# Substitutions in a minibinder against a cyanobacterial rhodanese domain

The starting design was an 86-residue minibinder that laid its third and fourth helices against a rhodanese domain-containing protein from Cyanobacteriota.

Target sequence: MFTIPAPFKNRSEVSDLKERLDWGEPALTIIDVRDREAFNQSHITGAVSLPMDELVNRALNNFELIRDIYIYGATEKETALGVTKLRLAGYKKVAELVGGLNAWKASGYPVEG

Starting binder sequence: SFRFKFELKLKDKGSPIAKELIKKMNKILDEIESKDPNKEKVLEKFEDAYDLLEEYEEEGGEENEEDVEIFEEQLDKLVDLYQEKQ

This is the structural model for those sequences.
Amino acid sequence: MFTIPAPFKNRSEVSDLKERLDWGEPALTIIDVRDREAFNQSHITGAVSLPMDELVNRALNNFELIRDIYIYGATEKETALGVTKLRLAGYKKVAELVGGLNAWKASGYPVEG
Amino acid sequence: SFRFKFELKLKDKGSPIAKELIKKMNKILDEIESKDPNKEKVLEKFEDAYDLLEEYEEEGGEENEEDVEIFEEQLDKLVDLYQEKQ
Repeated sequence: MFTIPAPFKNRSEVSDLKERLDWGEPALTIIDVRDREAFNQSHITGAVSLPMDELVNRALNNFELIRDIYIYGATEKETALGVTKLRLAGYKKVAELVGGLNAWKASGYPVEG
Repeated sequence: SFRFKFELKLKDKGSPIAKELIKKMNKILDEIESKDPNKEKVLEKFEDAYDLLEEYEEEGGEENEEDVEIFEEQLDKLVDLYQEKQ
């Protein structure tokens, strides 16, 4: 039975992201919008630190608008706001990573810090 | 034009937080549909809406979960509408 992967979604599970990373898919970016202290303590392997007050300016300077972006914050609200800020700035493929760093760690996936 | 009719689907039609959230979402739609939408005003209203949604979710827990999902879906549609008008 062949199944076609679901399209890029506004809300993505950590396993969806992990599968793409394991496949080596190019041109995706993981953004951590928490403060730098939280990022330095622990973050998803490969994530970039773009705290909320720097998010839009730094993203526009570093990433093309068509890039697949996964965002996580400290809370569901912080994550959703980050997604909204980037989408209002013109980013087309921005996903909230459901459960963020906590869900990532609970699945046993690699972290840095 | 696109208008939110979500109060017909909500289980808790009496919640003051839900009523304020509906009001905020309609204000977002009004700004998006205005002749000269202000991006900063739109973002500020989204911030207020997400604050209200978080408060709503905390107040009701699992009892509000279905309504929270309805609100999340409608907020996503508002962002989609804004992007289409750009």

Most of the site lay along the target's helical stretch from E76 to A89. From binder helix 3, K39, V42 and L43 gathered around target L88, F46 and Y50 met target T84, E47 rested on target L81, and D51 and E54 reached target K77. From binder helix 4, V79, D80 and Q83 engaged target R87, while Y82 touched target L88.

All structures and outcomes described here are a structural model's predictions, plausible but not verified by experiment. Each trial made one substitution in the current lead, meaning the best binder design up to that point.

## Trial 1: Y50Q

Binder Y50, on helix 3, lay against target A80 and hydrogen-bonded to target T84. After Y50Q, the binder was predicted to hold the target more loosely than the starting design did.

The model could not place this variant with confidence, so its contacts were unknown. Glutamine can form hydrogen bonds, but it probably offered too little nonpolar surface to replace the ring over target A80. The starting design remained the current lead.

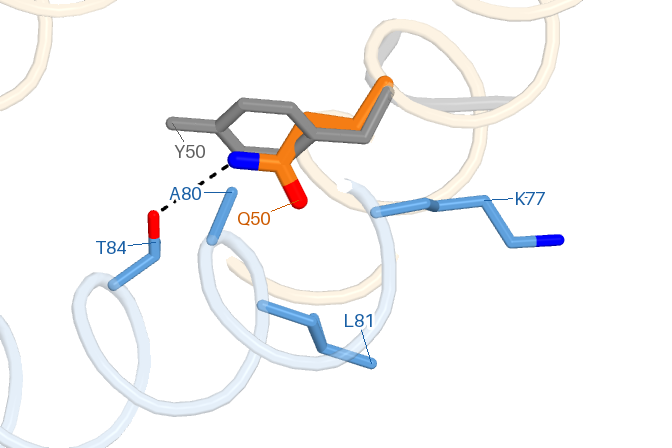
Y50Q beside target K77, A80, L81 and T84, with the old side chain in gray, the new one in orange and target residues in blue. Throughout, dashed lines are the polar contacts of just the one model drawn; the description keeps to bonds found in a majority of the models.

## Trial 2: V79E

Binder V79, on helix 4, leaned against target R87. For V79E, the model expected binding to fall sharply.

No reliable arrangement of the complex emerged. Although glutamate beside arginine suggests a salt bridge, this position probably needed nonpolar contact, and a partly buried carboxylate would pay heavily for shedding its water. Valine was retained.

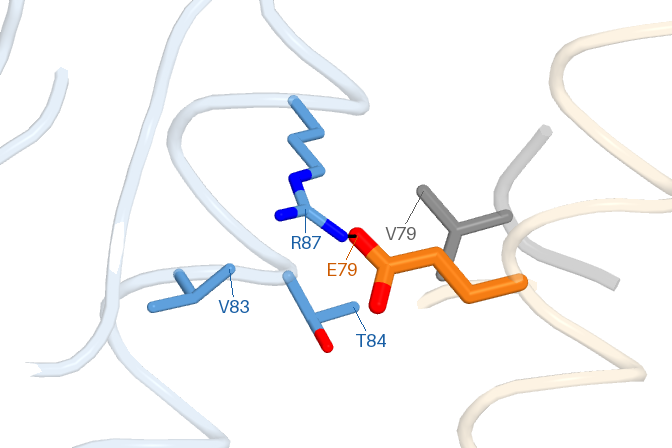
V79E with target V83, T84 and R87.

## Trial 3: Y50L

Leucine replaced binder Y50, whose ring covered target A80 and whose hydroxyl bonded to target T84. Taken on its own, Y50L appeared to favor binding in the model, and the variant became the current lead.

L50 touched target A80 and L81. The hydrogen bond to target T84 was gone, and binder Q83 lost a hydrogen bond and close contact with target R87. Together with the glutamine result, this suggested that a well-fitting hydrophobic side chain mattered more at position 50 than hydrogen bonding did.

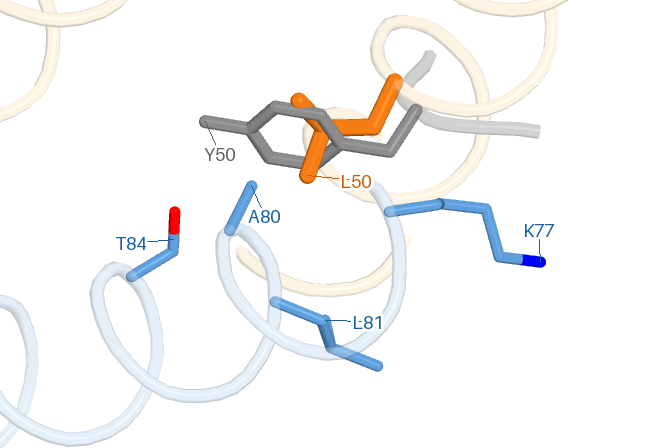
Y50L with target K77, A80, L81 and T84.

## Trial 4: E72S

Binder E72, on helix 4, sat near the like charge of target E76. The prediction was that if E72S were introduced, binding would stay about the same.

S72 made no lasting contact with the target. Removing the charge may have mattered little because repulsion between flexible side chains is weak when water screens them. The substitution was not carried forward.

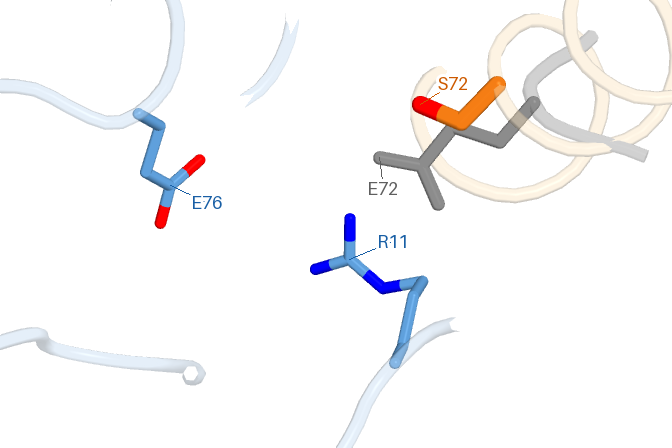
E72S with target R11 and E76.

## Trial 5: D51S

Binder D51, on helix 3, lay against target K77 and formed a salt bridge with it. After D51S, the modelled binder held the target more loosely than the current lead did.

S51 had no consistent partner on the target. A short, neutral side chain cannot replace an ion pair, so the lost bridge was the likely cause. Aspartate stayed.

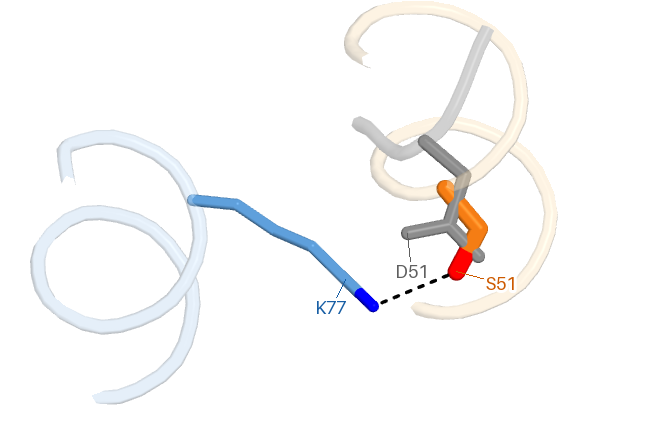
D51S with target K77.

## Trial 6: L43E

Binder L43, on helix 3, nestled against target K85 and L88. For L43E, the model expected a large drop in binding.

The variant's position on the target was too uncertain to read contacts from. Leucine had probably been matching target L88 and the hydrocarbon stem of target K85, and the chance of pairing with the lysine's charged tip apparently did not make up for that. The current lead was unchanged.

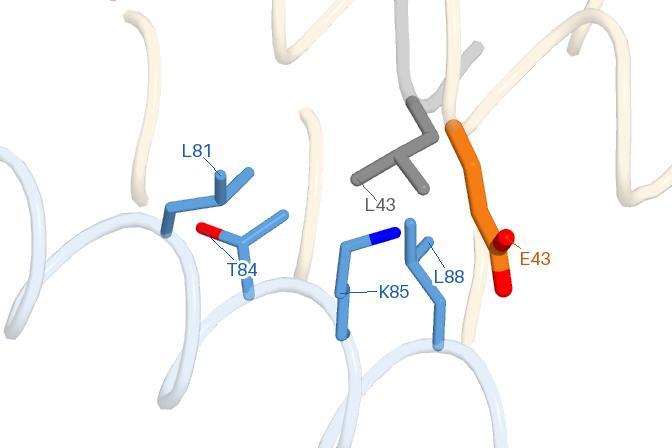
L43E with target L81, T84, K85 and L88.

## Trial 7: E54Y

Binder E54, on helix 3, touched target K77 without forming a salt bridge. Taken on its own, E54Y appeared to strengthen predicted binding, and the current lead became Y50L/E54Y.

Y54 spread across target E76, K77 and A80. Its broad ring probably covered this end of the target helix better than glutamate had. Removing a negative charge near target E76 may also have helped, although the trial could not separate the two effects.

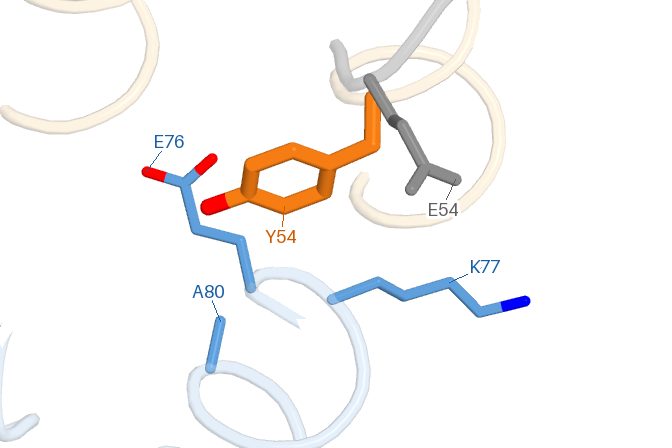
E54Y with target E76, K77 and A80.

## Trial 8: V42G

Binder V42, on helix 3, was among the side chains surrounding target L88. With V42G introduced, binding was predicted to weaken greatly.

G42 no longer reached the target, and binder E72 stopped resting against target R11. Deleting the side chain probably opened a gap beside target L88. Glycine also tends to destabilize helices, which may have unsettled the rest of helix 3. Valine was kept.

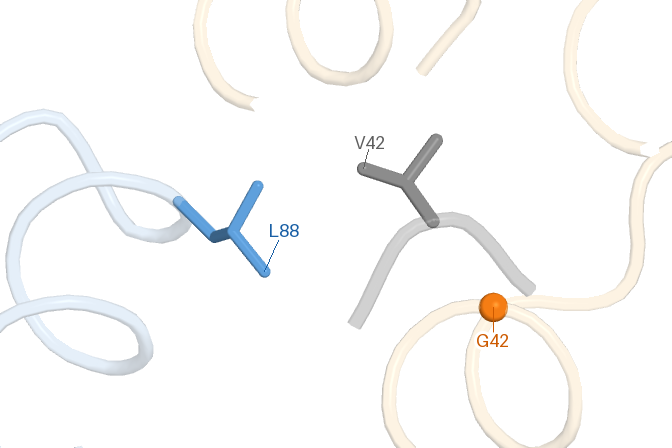
V42G with target L88.

## Trial 9: E72R

In the current lead, binder E72 now lay against target R11 and formed a salt bridge with it. After E72R, the binder was expected to hold on about as tightly as the current lead did.

R72 came close to the like charge of target R11 but formed a salt bridge with target E96. Exchanging one charged partner for another may have left the balance even. As with serine earlier, the position seemed tolerant, and the substitution was not adopted.

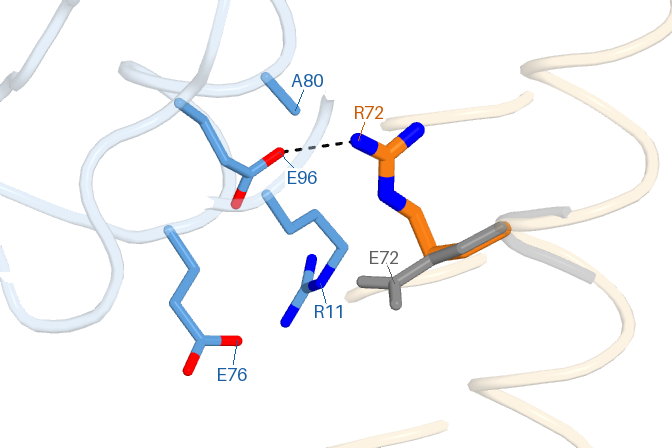
E72R with target R11, E76, A80 and E96.

## Trial 10: D48E

Binder D48 belonged to helix 3 but had no persistent contact with the target. For D48E, the model expected binding to hold.

E48 also stayed clear of the target. Lengthening the side chain by one methylene while keeping its charge presumably changed little at the interface. The current lead kept D48.

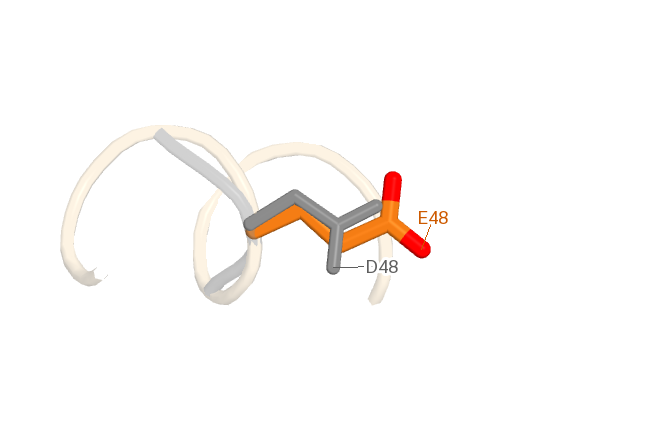
D48E, with no target residue near enough to be drawn.

## Trial 11: L43Q

Glutamine replaced binder L43, the leucine lying against target K85 and L88. Taken on its own, L43Q appeared to disfavor binding strongly in the model.

Q43 still touched target L88 but lost target K85, and binder E72 again ceased to rest against target R11. Since neutral glutamine and charged glutamate both fared badly, charge alone could not explain the results at position 43. Loss of hydrophobic surface was the likelier shared cause, and leucine stayed.

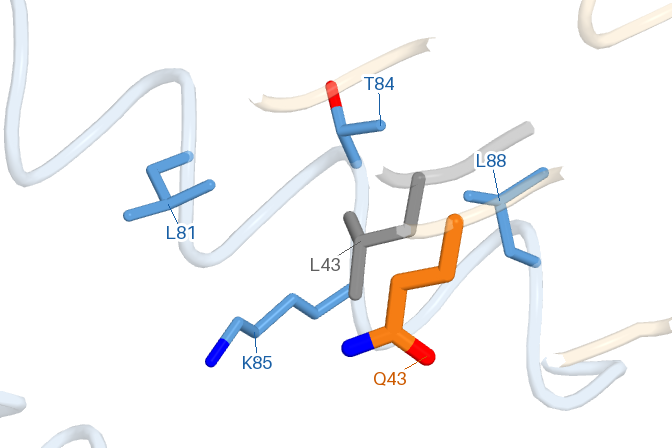
L43Q with target L81, T84, K85 and L88.

## Trial 12: V79L

Binder V79, whose contact was with target R87, was changed to leucine. The model predicted that if V79L were introduced, binding would improve. The current lead became Y50L/E54Y/V79L.

L79 kept the contact with target R87 and extended to target T84 and L88. Nearby, binder Q83 regained its hydrogen bond to target R87, while binder D76 lost a salt bridge it had been making with that arginine. The longer nonpolar side chain probably filled space that valine could not reach, which also fitted the poor prediction for glutamate here.

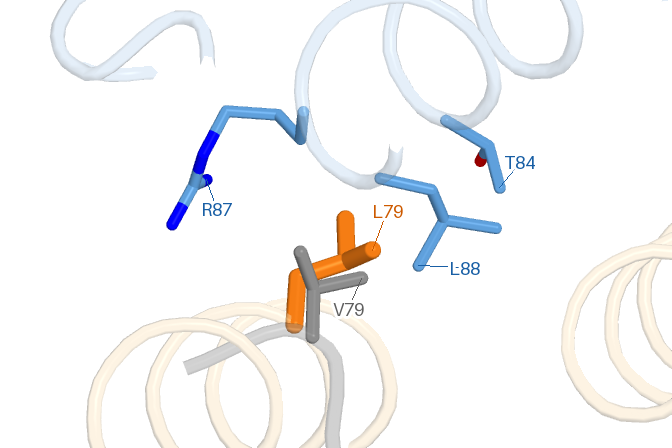
V79L with target T84, R87 and L88.

## Trial 13: L10K

Binder L10, on helix 1, made no regular contact with the target. After L10K, the binder's predicted grip was about as tight as that of the current lead.

K10 found no target partner either, so the position probably lay outside the binding surface. This result did not establish whether lysine would affect the stability of the binder's own fold. The substitution was set aside.

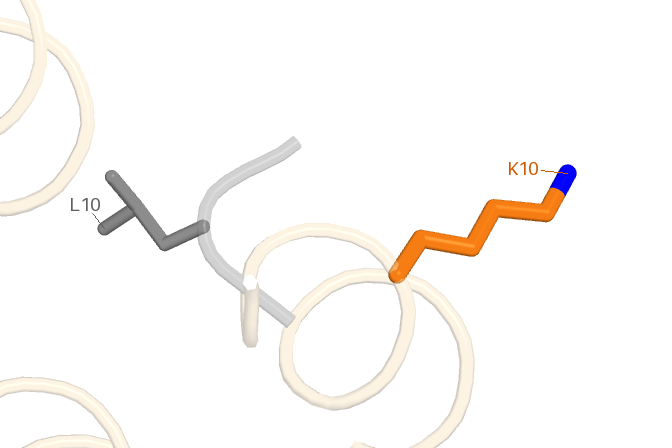
L10K, with the old binder laid onto the new pose and no target residue close enough to be drawn.

## Trial 14: E72R

E72R was tried again, now with L79 present. Binder E72 still touched target R11 and paired with its charge. For this substitution, the model expected binding to remain level.

R72 once more sat near target R11 and bridged to target E96. The same exchange of partners in both backgrounds suggested that leucine at position 79 had little bearing on position 72. Glutamate was retained.

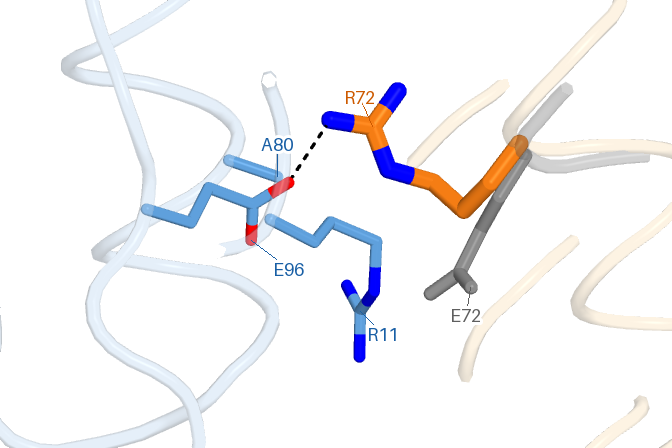
E72R with target R11, A80 and E96.

## Trial 15: V42L

Leucine replaced binder V42, a neighbor of target L88. Taken on its own, V42L appeared neutral for predicted binding.

L42 maintained the contact with target L88 and added no others. Set beside the glycine result, this suggested that position 42 needed a nonpolar side chain but that valine was already large enough. The current lead was unchanged.

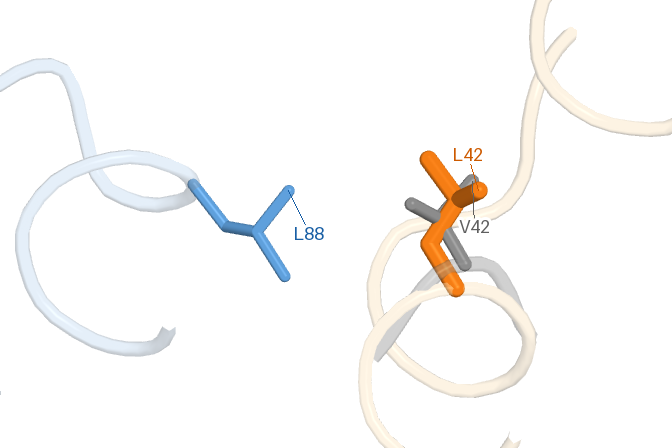
V42L with target L88.

## Trial 16: F6I

Binder F6 sat in a loop and had no sustained contact with the target. With F6I introduced, binding was expected to stay about the same.

I6 did not engage the target either. Swapping one hydrophobic residue for another outside the interface probably left the binding helices undisturbed. The substitution was not carried forward.

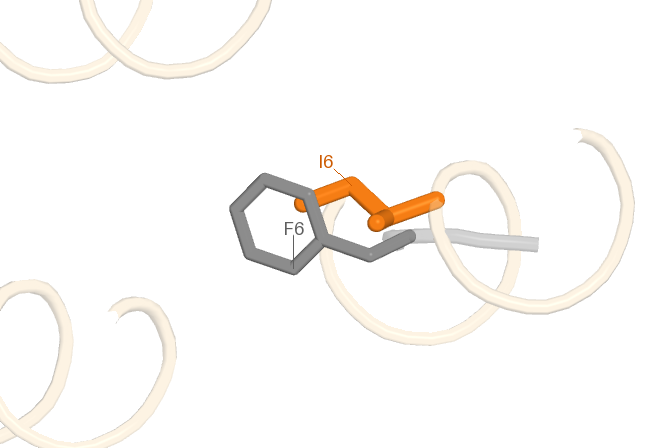
F6I, with no target residue within drawing distance.

## The final design

The best design overall was Y50L/E54Y/V79L. It was predicted to bind far better than the starting design, and its interface was modelled with confidence.

Final binder sequence: SFRFKFELKLKDKGSPIAKELIKKMNKILDEIESKDPNKEKVLEKFEDALDLLYEYEEEGGEENEEDVEIFEEQLDKLLDLYQEKQ

In this complex, binder L50 rested on target A80, though its earlier contact with target L81 did not persist. Binder F46 touched target T84 and L88, and binder E72 and D76 formed salt bridges with target R11. Binder E57 remained near the like charge of target E76.

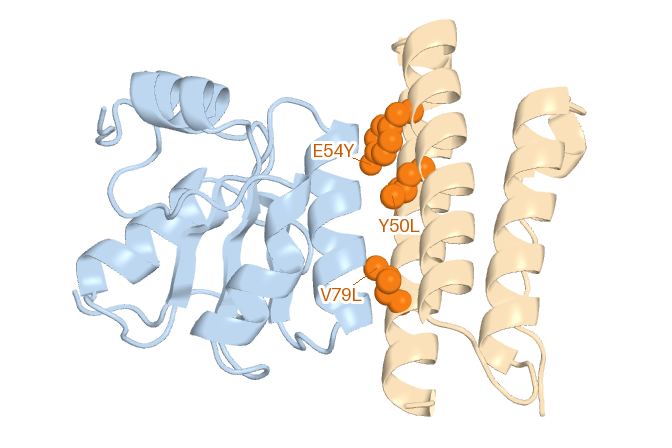
The whole final complex, with the target in pale blue, the binder in pale orange and the substituted side chains L50, Y54 and L79 as orange spheres.

## What this target wants from a binder

The predictions favored a hydrophobic cluster around target L88, extending to target T84 and the stems of target K85 and R87. On the binder, this meant valine or leucine at position 42 and leucine at positions 43 and 79. Binder K39, F46 and Y82 completed the cluster but were never varied. Toward the other end of the target helix, the model preferred leucine at binder position 50, over target A80, and tyrosine at binder position 54, across target E76, K77 and A80.

Among polar contacts, the predictions favored keeping an acidic side chain at binder position 51, opposite target K77. The salt bridge from binder D80 to target R87 and the hydrogen bonds from binder Q83 to the backbone of target R87 and Y91 appeared in both the starting and final designs, though their contributions were untested. Binder position 72 accepted acidic, neutral and basic side chains, and the substitutions tried at positions 6, 10 and 48 made little difference.

The largest predicted losses came from glycine at binder position 42, glutamate or glutamine at 43, and glutamate at 79, with smaller losses from glutamine at 50 and serine at 51. A nearby target lysine or arginine was not reason enough to add an acid: at binder positions 43 and 79, facing target K85 and R87, the predictions favored leucine.